The target is a DUF5666 domain-containing protein from Opitutaceae.

Target sequence: MLRVVRLWVGGFLAVSAVGGLWAQAQPIPEVEAGPLPAFYQRATVATAKTSIYIGNVKLTTEPFIRNGEVYSTRYVAKVFPLFFMSESGRISITITDDDLRRLAAGERVQFNGEGFDTSEEPRRIEGHADPADERSGKIKVRVWVSKNIELIFNTTYRFDG

Starting binder: MEFVKTVKFKLKGYRFIVNIYKDGDEYLVDMKYFDEDGNQYSASYYNDNLEKMFEVIEDLKSQ

All structures here are computed, and every change in binding is a prediction rather than a measurement.

Round 1. Is predicted binding enhanced by Tyr14Leu/Leu60Ile? The template, meaning the best design so far, is the starting binder. Its strand residue Tyr14 rests on target Phe84, and its helix residue Leu60 on target Met85 and Ile149.

Result: No, it is essentially unaltered, and the template stays. Leu14 and Ile60 keep the same partners, which suggests that both sites accept some variation in hydrophobic shape.

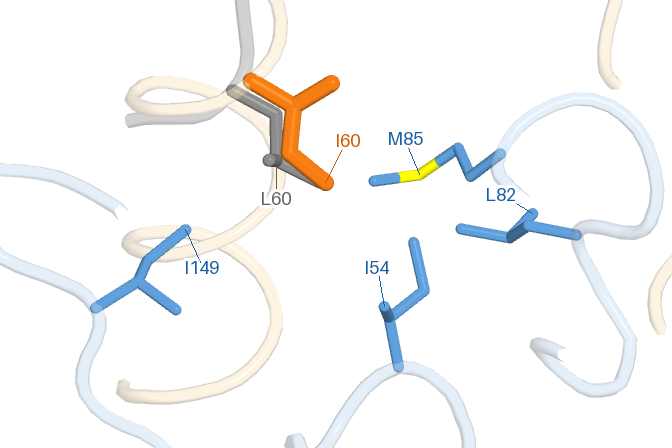
Leu60Ile near target Ile54, Leu82, Met85 and Ile149, with the old side chain gray, the new one orange and target residues blue. These views use one predicted model apiece and draw its polar contacts as dashes; a bond that most other predictions lack is treated as absent in the text.

Round 2. Does Phe16Leu/Tyr33Phe/Asp59Ser undermine the template's predicted binding? On the binder's sheet, Phe16 meets target Leu82 and Phe84, while Tyr33 lies against Pro81, Leu82 and Phe84 and hydrogen-bonds to the backbone of Pro81 and Phe83. The helix residue Asp59 hydrogen-bonds to target Ser146 and Asn148.

Result: Yes, severely. No reliable complex emerges. An aromatic ring, a hydroxyl and a carboxylate disappear together, so any of them could account for the loss.

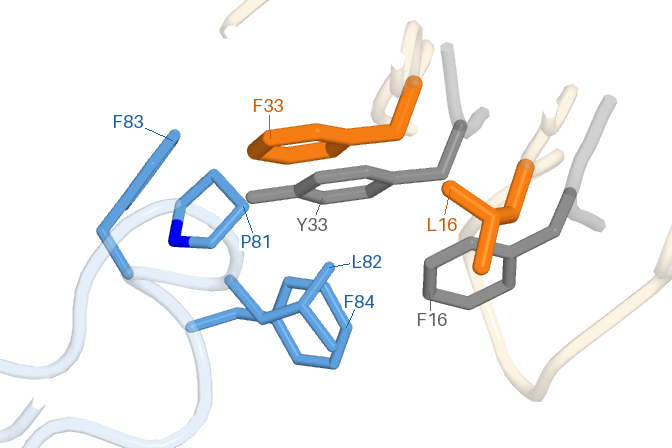
Tyr33Phe and Phe16Leu beside target Pro81, Leu82, Phe83 and Phe84.

Round 3. Should Tyr14Ile/Lys52Leu/Gln63Glu be considered a gain-of-binding variant? Binder Tyr14 contacts target Phe84, Lys52 in the helix leans on target Tyr53, and the terminal Gln63 grazes target Val145, Ser146 and Ile149.

Result: No, it is predicted to lose a great deal of binding. Its placement on the target is uncertain, and the contacts do not reveal which mutation is responsible.

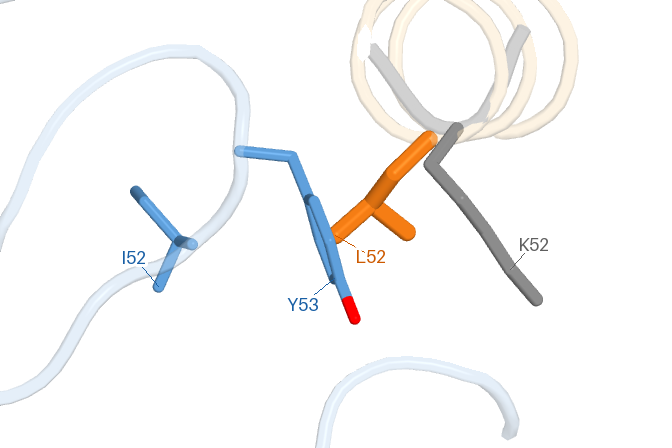
Lys52Leu, laid onto the template's pose, beside target Ile52 and Tyr53.

Round 4. Is binding enhanced by Ala43Pro/Tyr45His/Leu60Asp? In the binder's fourth strand, Ala43 touches target Phe80 and Pro81, and Tyr45 touches Ile54 and Pro81 while hydrogen-bonding to the Ile54 backbone. Binder Leu60 sits against target Met85 and Ile149.

Result: No, predicted binding is greatly diminished, with no dependable docking. Proline may disrupt the strand, histidine is less hydrophobic than tyrosine, and aspartate brings charge to a nonpolar patch. Their effects cannot be separated.

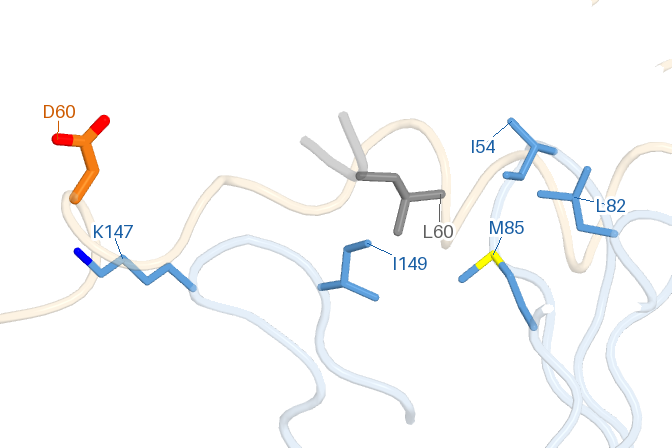
Leu60Asp, overlaid on the template's pose, among target Ile54, Leu82, Met85, Lys147 and Ile149.

Round 5. Does Met53Asn undermine what the template does well? Met53, in the binder's helix, nestles against target Tyr53 and Ile54.

Result: Yes, the prediction is weaker, and the binder has no well-defined position. Short, polar asparagine probably cannot replace methionine's flexible, nonpolar reach toward these two hydrophobic side chains.

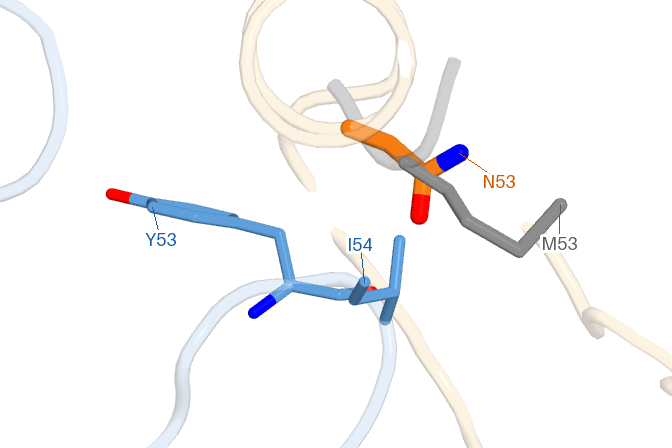
Binder Met53Asn next to target Tyr53 and Ile54.

Round 6. Should Tyr45Asn/Asp59His count as a gain of binding? Binder Tyr45 spans target Ile54 and Pro81, and Asp59 hydrogen-bonds to target Ser146 and Asn148.

Result: No, it loses binding in the model. Asn45 finds a hydrogen bond to the backbone of target Tyr53 but gives up the ring's packing. His59 touches target Val145, Ser146 and Ile149 without aspartate's hydrogen bonds. The new contacts apparently do not repay what is lost.

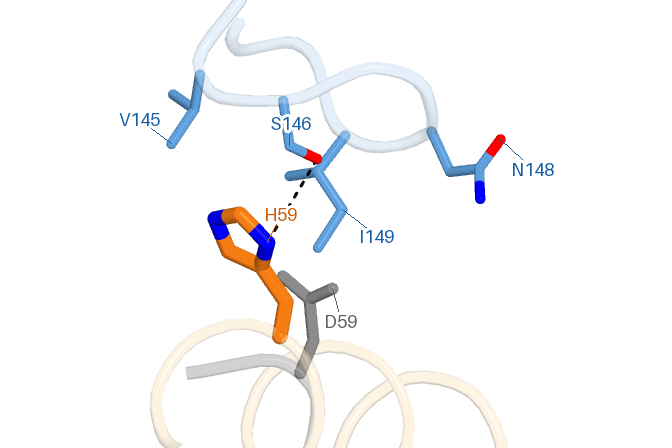
Asp59His with target Val145, Ser146, Asn148 and Ile149.

Round 7. Is binding enhanced by Asn49Ala? Asn49 lies in the loop before the binder's helix and contacts target Tyr53.

Result: No, it is predicted to be diminished, and the complex cannot be modelled with confidence. Alanine may offer too little surface to the tyrosine, or the loop may need a polar side chain to hold its shape.

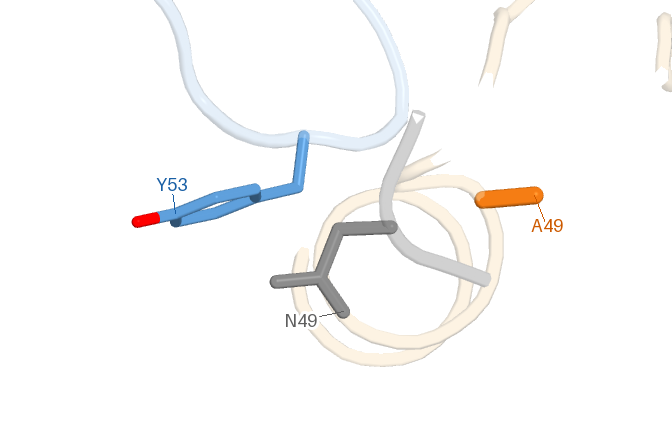
Asn49Ala, superposed on the template's pose, near target Tyr53.

Round 8. Does Lys12Met undermine the template's hold on the target? Lys12, in a binder loop, lies against target Phe84.

Result: No, it keeps pace in the prediction, and the template is unchanged. Met12 also meets Phe84, and binder Met31 picks up target Pro81. The contact probably depends on the long nonpolar stretch that lysine and methionine share, rather than on charge.

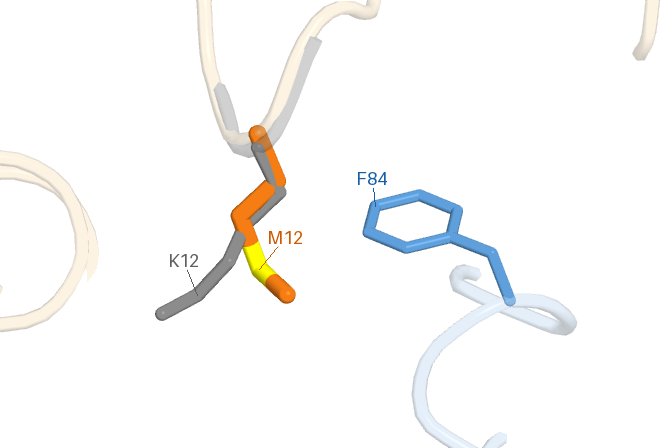
Lys12Met alongside target Phe84.

Round 9. Should Asn47Thr/Glu55Val be considered a gain-of-binding variant? Asn47, in the binder's fourth strand, hydrogen-bonds to the backbone of target Tyr53. Glu55, in the helix, has no stable target contact.

Result: Yes, it gains predicted binding and becomes the template. Thr47 preserves the hydrogen bond, and Val55 now rests on target Asn148. Binder Asp59 adds a bond to the Asn148 backbone and Met31 reaches target Leu82, while Tyr45 loses its bond to Ile54. Threonine's preference for strands and valine's added packing may both contribute.

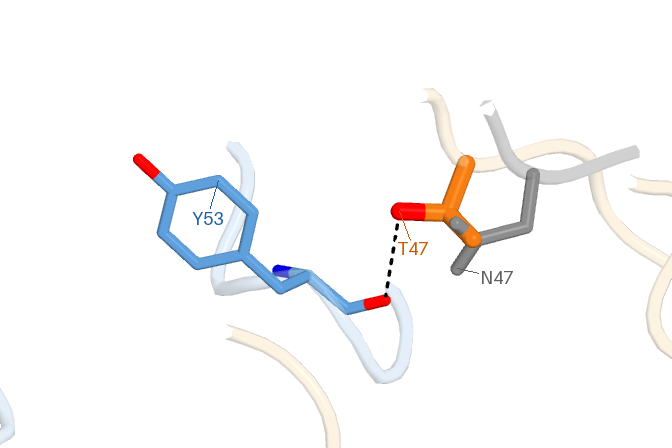
Asn47Thr beside target Tyr53.

Round 10. Is binding enhanced by Phe16Tyr/Asn49Ser/Val56Ile? Binder Phe16 contacts target Leu82 and Phe84, Asn49 contacts Tyr53, and the helix residue Val56 now sits on Ile149.

Result: No, modelled binding is sharply diminished. Ser49 retains Tyr53 and Ile56 reaches both Tyr53 and Ile149, but Tyr16 loses Phe84. Binder Tyr33 and Asp59 also lose their bonds to the backbone of target Phe83 and Asn148, respectively. Added bulk at 16 or 56 may shift the fit, though neither is tested alone.

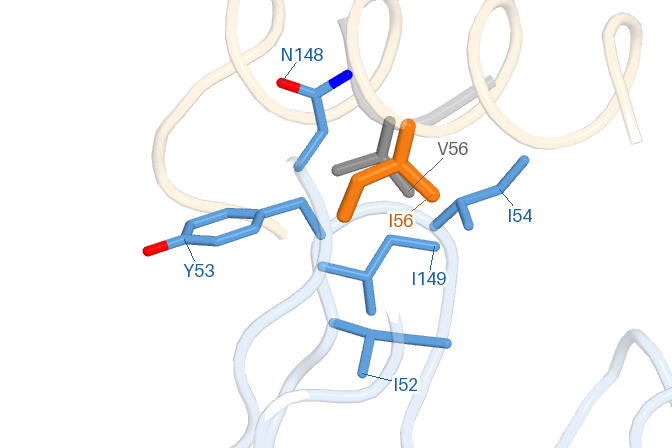
Val56Ile among target Ile52, Tyr53, Ile54, Asn148 and Ile149.

Round 11. Does Leu60Tyr undermine the template's predicted binding? Binder Leu60 lies against target Met85 and Ile149.

Result: Yes, it does. Tyr60 keeps both partners and adds target Leu82, but binder Met31 loses Leu82 and Gln63 loses a hydrogen bond to target Ser146. The larger ring seems to displace its neighbours, so touching more of the target need not help.

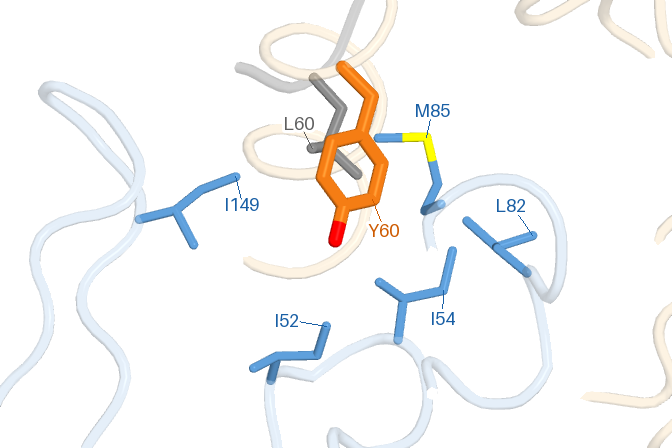
Leu60Tyr among target Ile52, Ile54, Leu82, Met85 and Ile149.

Round 12. Should Phe16Asn/Lys52Ser/Val56Lys count as a gain of binding? These binder residues cover, in turn, target Leu82 and Phe84, Tyr53, and Ile149.

Result: No, the predicted loss is large, and no convincing binding mode remains. Shrinking two side chains and putting a charge beside Ile149 probably erodes hydrophobic packing across the site, but the share of each is unknown.

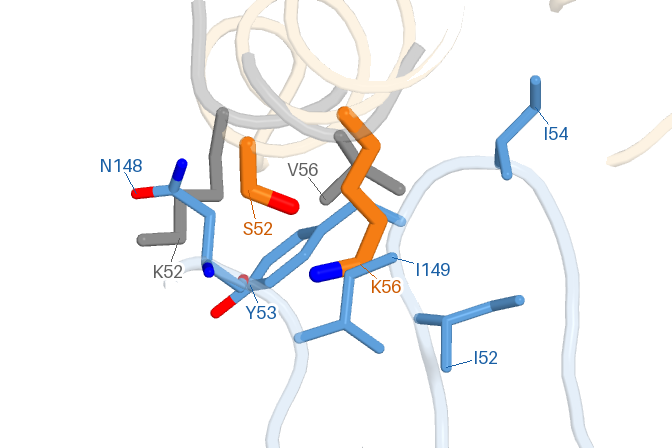
Val56Lys and Lys52Ser, set onto the template's pose, with target Ile52, Tyr53, Ile54, Asn148 and Ile149.

Round 13. Is binding enhanced by Val55Glu/Asp59Glu? Binder Val55 rests on target Asn148, while Asp59 hydrogen-bonds to Ser146 and to both the side chain and backbone of Asn148.

Result: No, computed binding is diminished. The restored Glu55 again makes no lasting contact, and Glu59 keeps the bond to Ser146 but not those to Asn148. Binder Val56 also leaves target Ile149. Aspartate's shorter reach may suit this loop better, although the reversion at 55 could itself explain the decline.

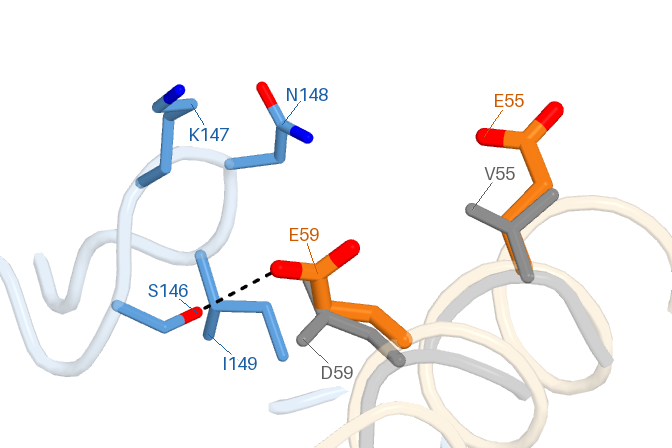
Asp59Glu and Val55Glu facing target Ser146, Lys147, Asn148 and Ile149.

Round 14. Does Tyr45Phe undermine what the template does well? Binder Tyr45 lies against target Ile54, Gly55 and Pro81, and has lacked its hydrogen bond since round 9.

Result: No, it builds on it, improving predicted binding and becoming the template. Phe45 retains Ile54 and Pro81. Burying a hydroxyl without a partner is costly, so removing it while keeping the ring plausibly helps. This also fits the setbacks in the variants carrying polar histidine or asparagine here.

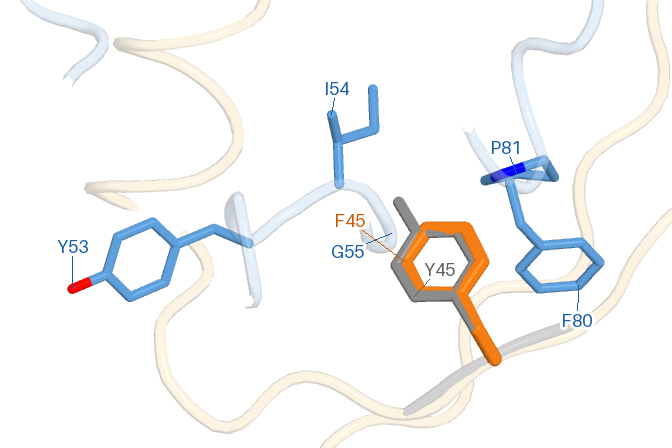
Tyr45Phe near target Tyr53, Ile54, Gly55, Phe80 and Pro81.

Round 15. Should Tyr33Pro be considered a gain-of-binding variant? Tyr33, in the binder's third strand, packs against the target stretch from Pro81 to Phe84 and hydrogen-bonds to its backbone.

Result: No, it loses heavily in the prediction, leaving no trustworthy pose. Proline removes both the aromatic ring and the hydroxyl, and lacks the backbone NH used in strand pairing, so the fold may suffer along with the interface.

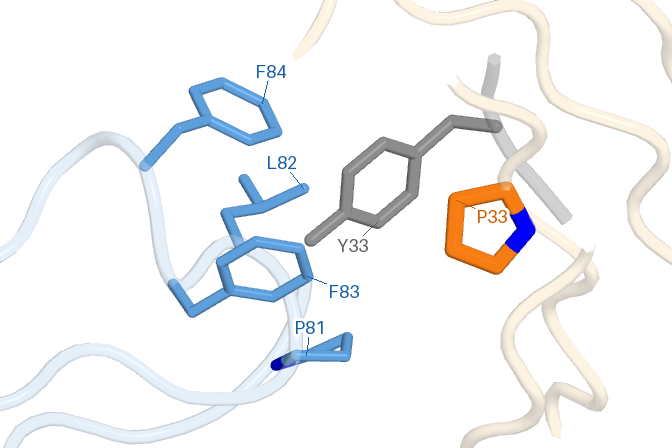
Tyr33Pro opposite target Pro81, Leu82, Phe83 and Phe84.

Round 16. Is binding enhanced by Val18Glu/Glu36Val/Lys61Gln? These binder positions lie in the second strand, a loop and the helix, respectively, and none is in steady contact with the target.

Result: Yes, predicted binding is enhanced, and all three mutations enter the template. Glu18 only brushes target Ile54, while Val36 and Gln61 still make no lasting contact. Binder Met31 gains target Pro81, but the contacts do not really explain the improvement.

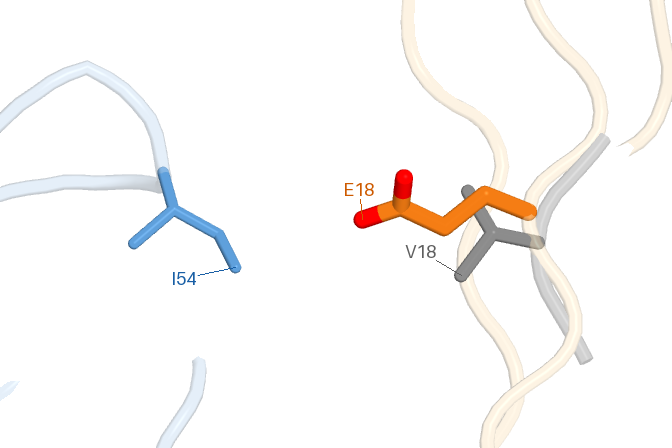
Val18Glu near target Ile54.

Round 17. Does Tyr14Ile/Met53Tyr/Leu60Met undermine the template's predicted binding? Binder Tyr14 meets target Phe84, Met53 meets target Tyr53 and Ile54, and Leu60 meets Met85 and Ile149.

Result: Yes, drastically, and the docking becomes unreliable. A rigid ring may not fit where binder Met53 does. Ile14 is also suspect, since it appears in round 3 too, but neither mutation is isolated.

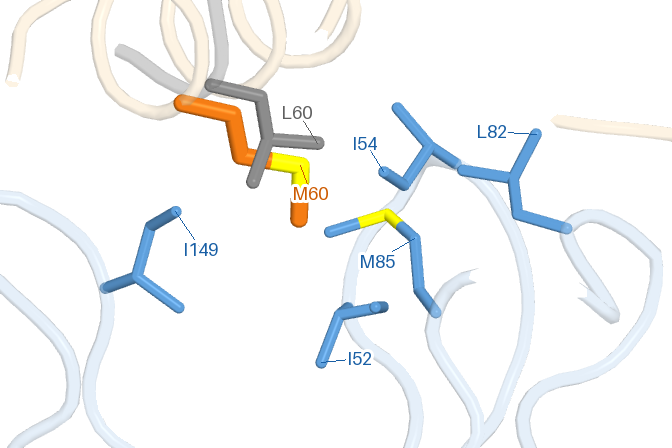
Leu60Met among target Ile52, Ile54, Leu82, Met85 and Ile149.

The best design is the round 16 template, which carries Val18Glu/Glu36Val/Tyr45Phe/Asn47Thr/Glu55Val/Lys61Gln. It is predicted to bind far better than the starting binder, through a confidently modelled interface.

Final binder: MEFVKTVKFKLKGYRFIENIYKDGDEYLVDMKYFDVDGNQYSASFYTDNLEKMFVVIEDLQSQ

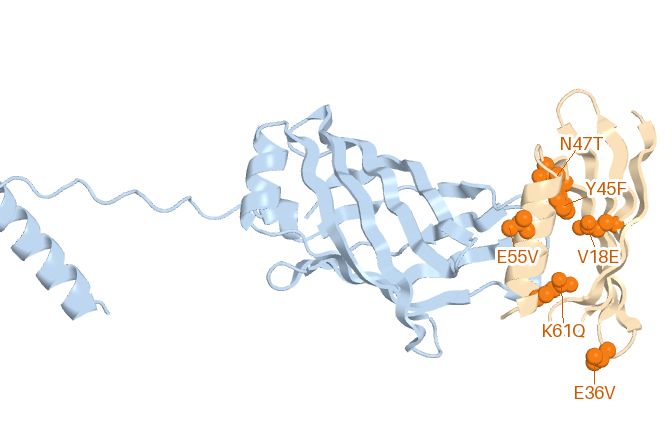
The whole final complex, with the target pale blue, the binder pale orange and the side chains that differ from the start as orange spheres.

What, then, does this target want? The predictions favor a largely hydrophobic face with a few well-placed hydrogen bonds. Against target Phe80 through Phe84, the binder presents Phe16, Met31, Ala43 and Tyr33, the last also bonding to the backbone. Positions 12 and 14 cover Phe84 and appear to tolerate methionine and leucine, respectively.

Around target Tyr53 and Ile54, the predictions favor phenylalanine at binder position 45, flexible methionine at 53, asparagine at 49 and a backbone hydrogen bond from Thr47, supported by Lys52 and Ile57. Toward target Met85 and the Ser146 to Ile149 stretch, they favor Val55 and Val56 for packing, Asp59 for hydrogen bonding, and leucine or isoleucine at 60.

They disfavor proline in the contacting strands, polar or charged replacements at hydrophobic contacts, and a bulky ring at 60. Where mutations come only in groups, these preferences remain tentative.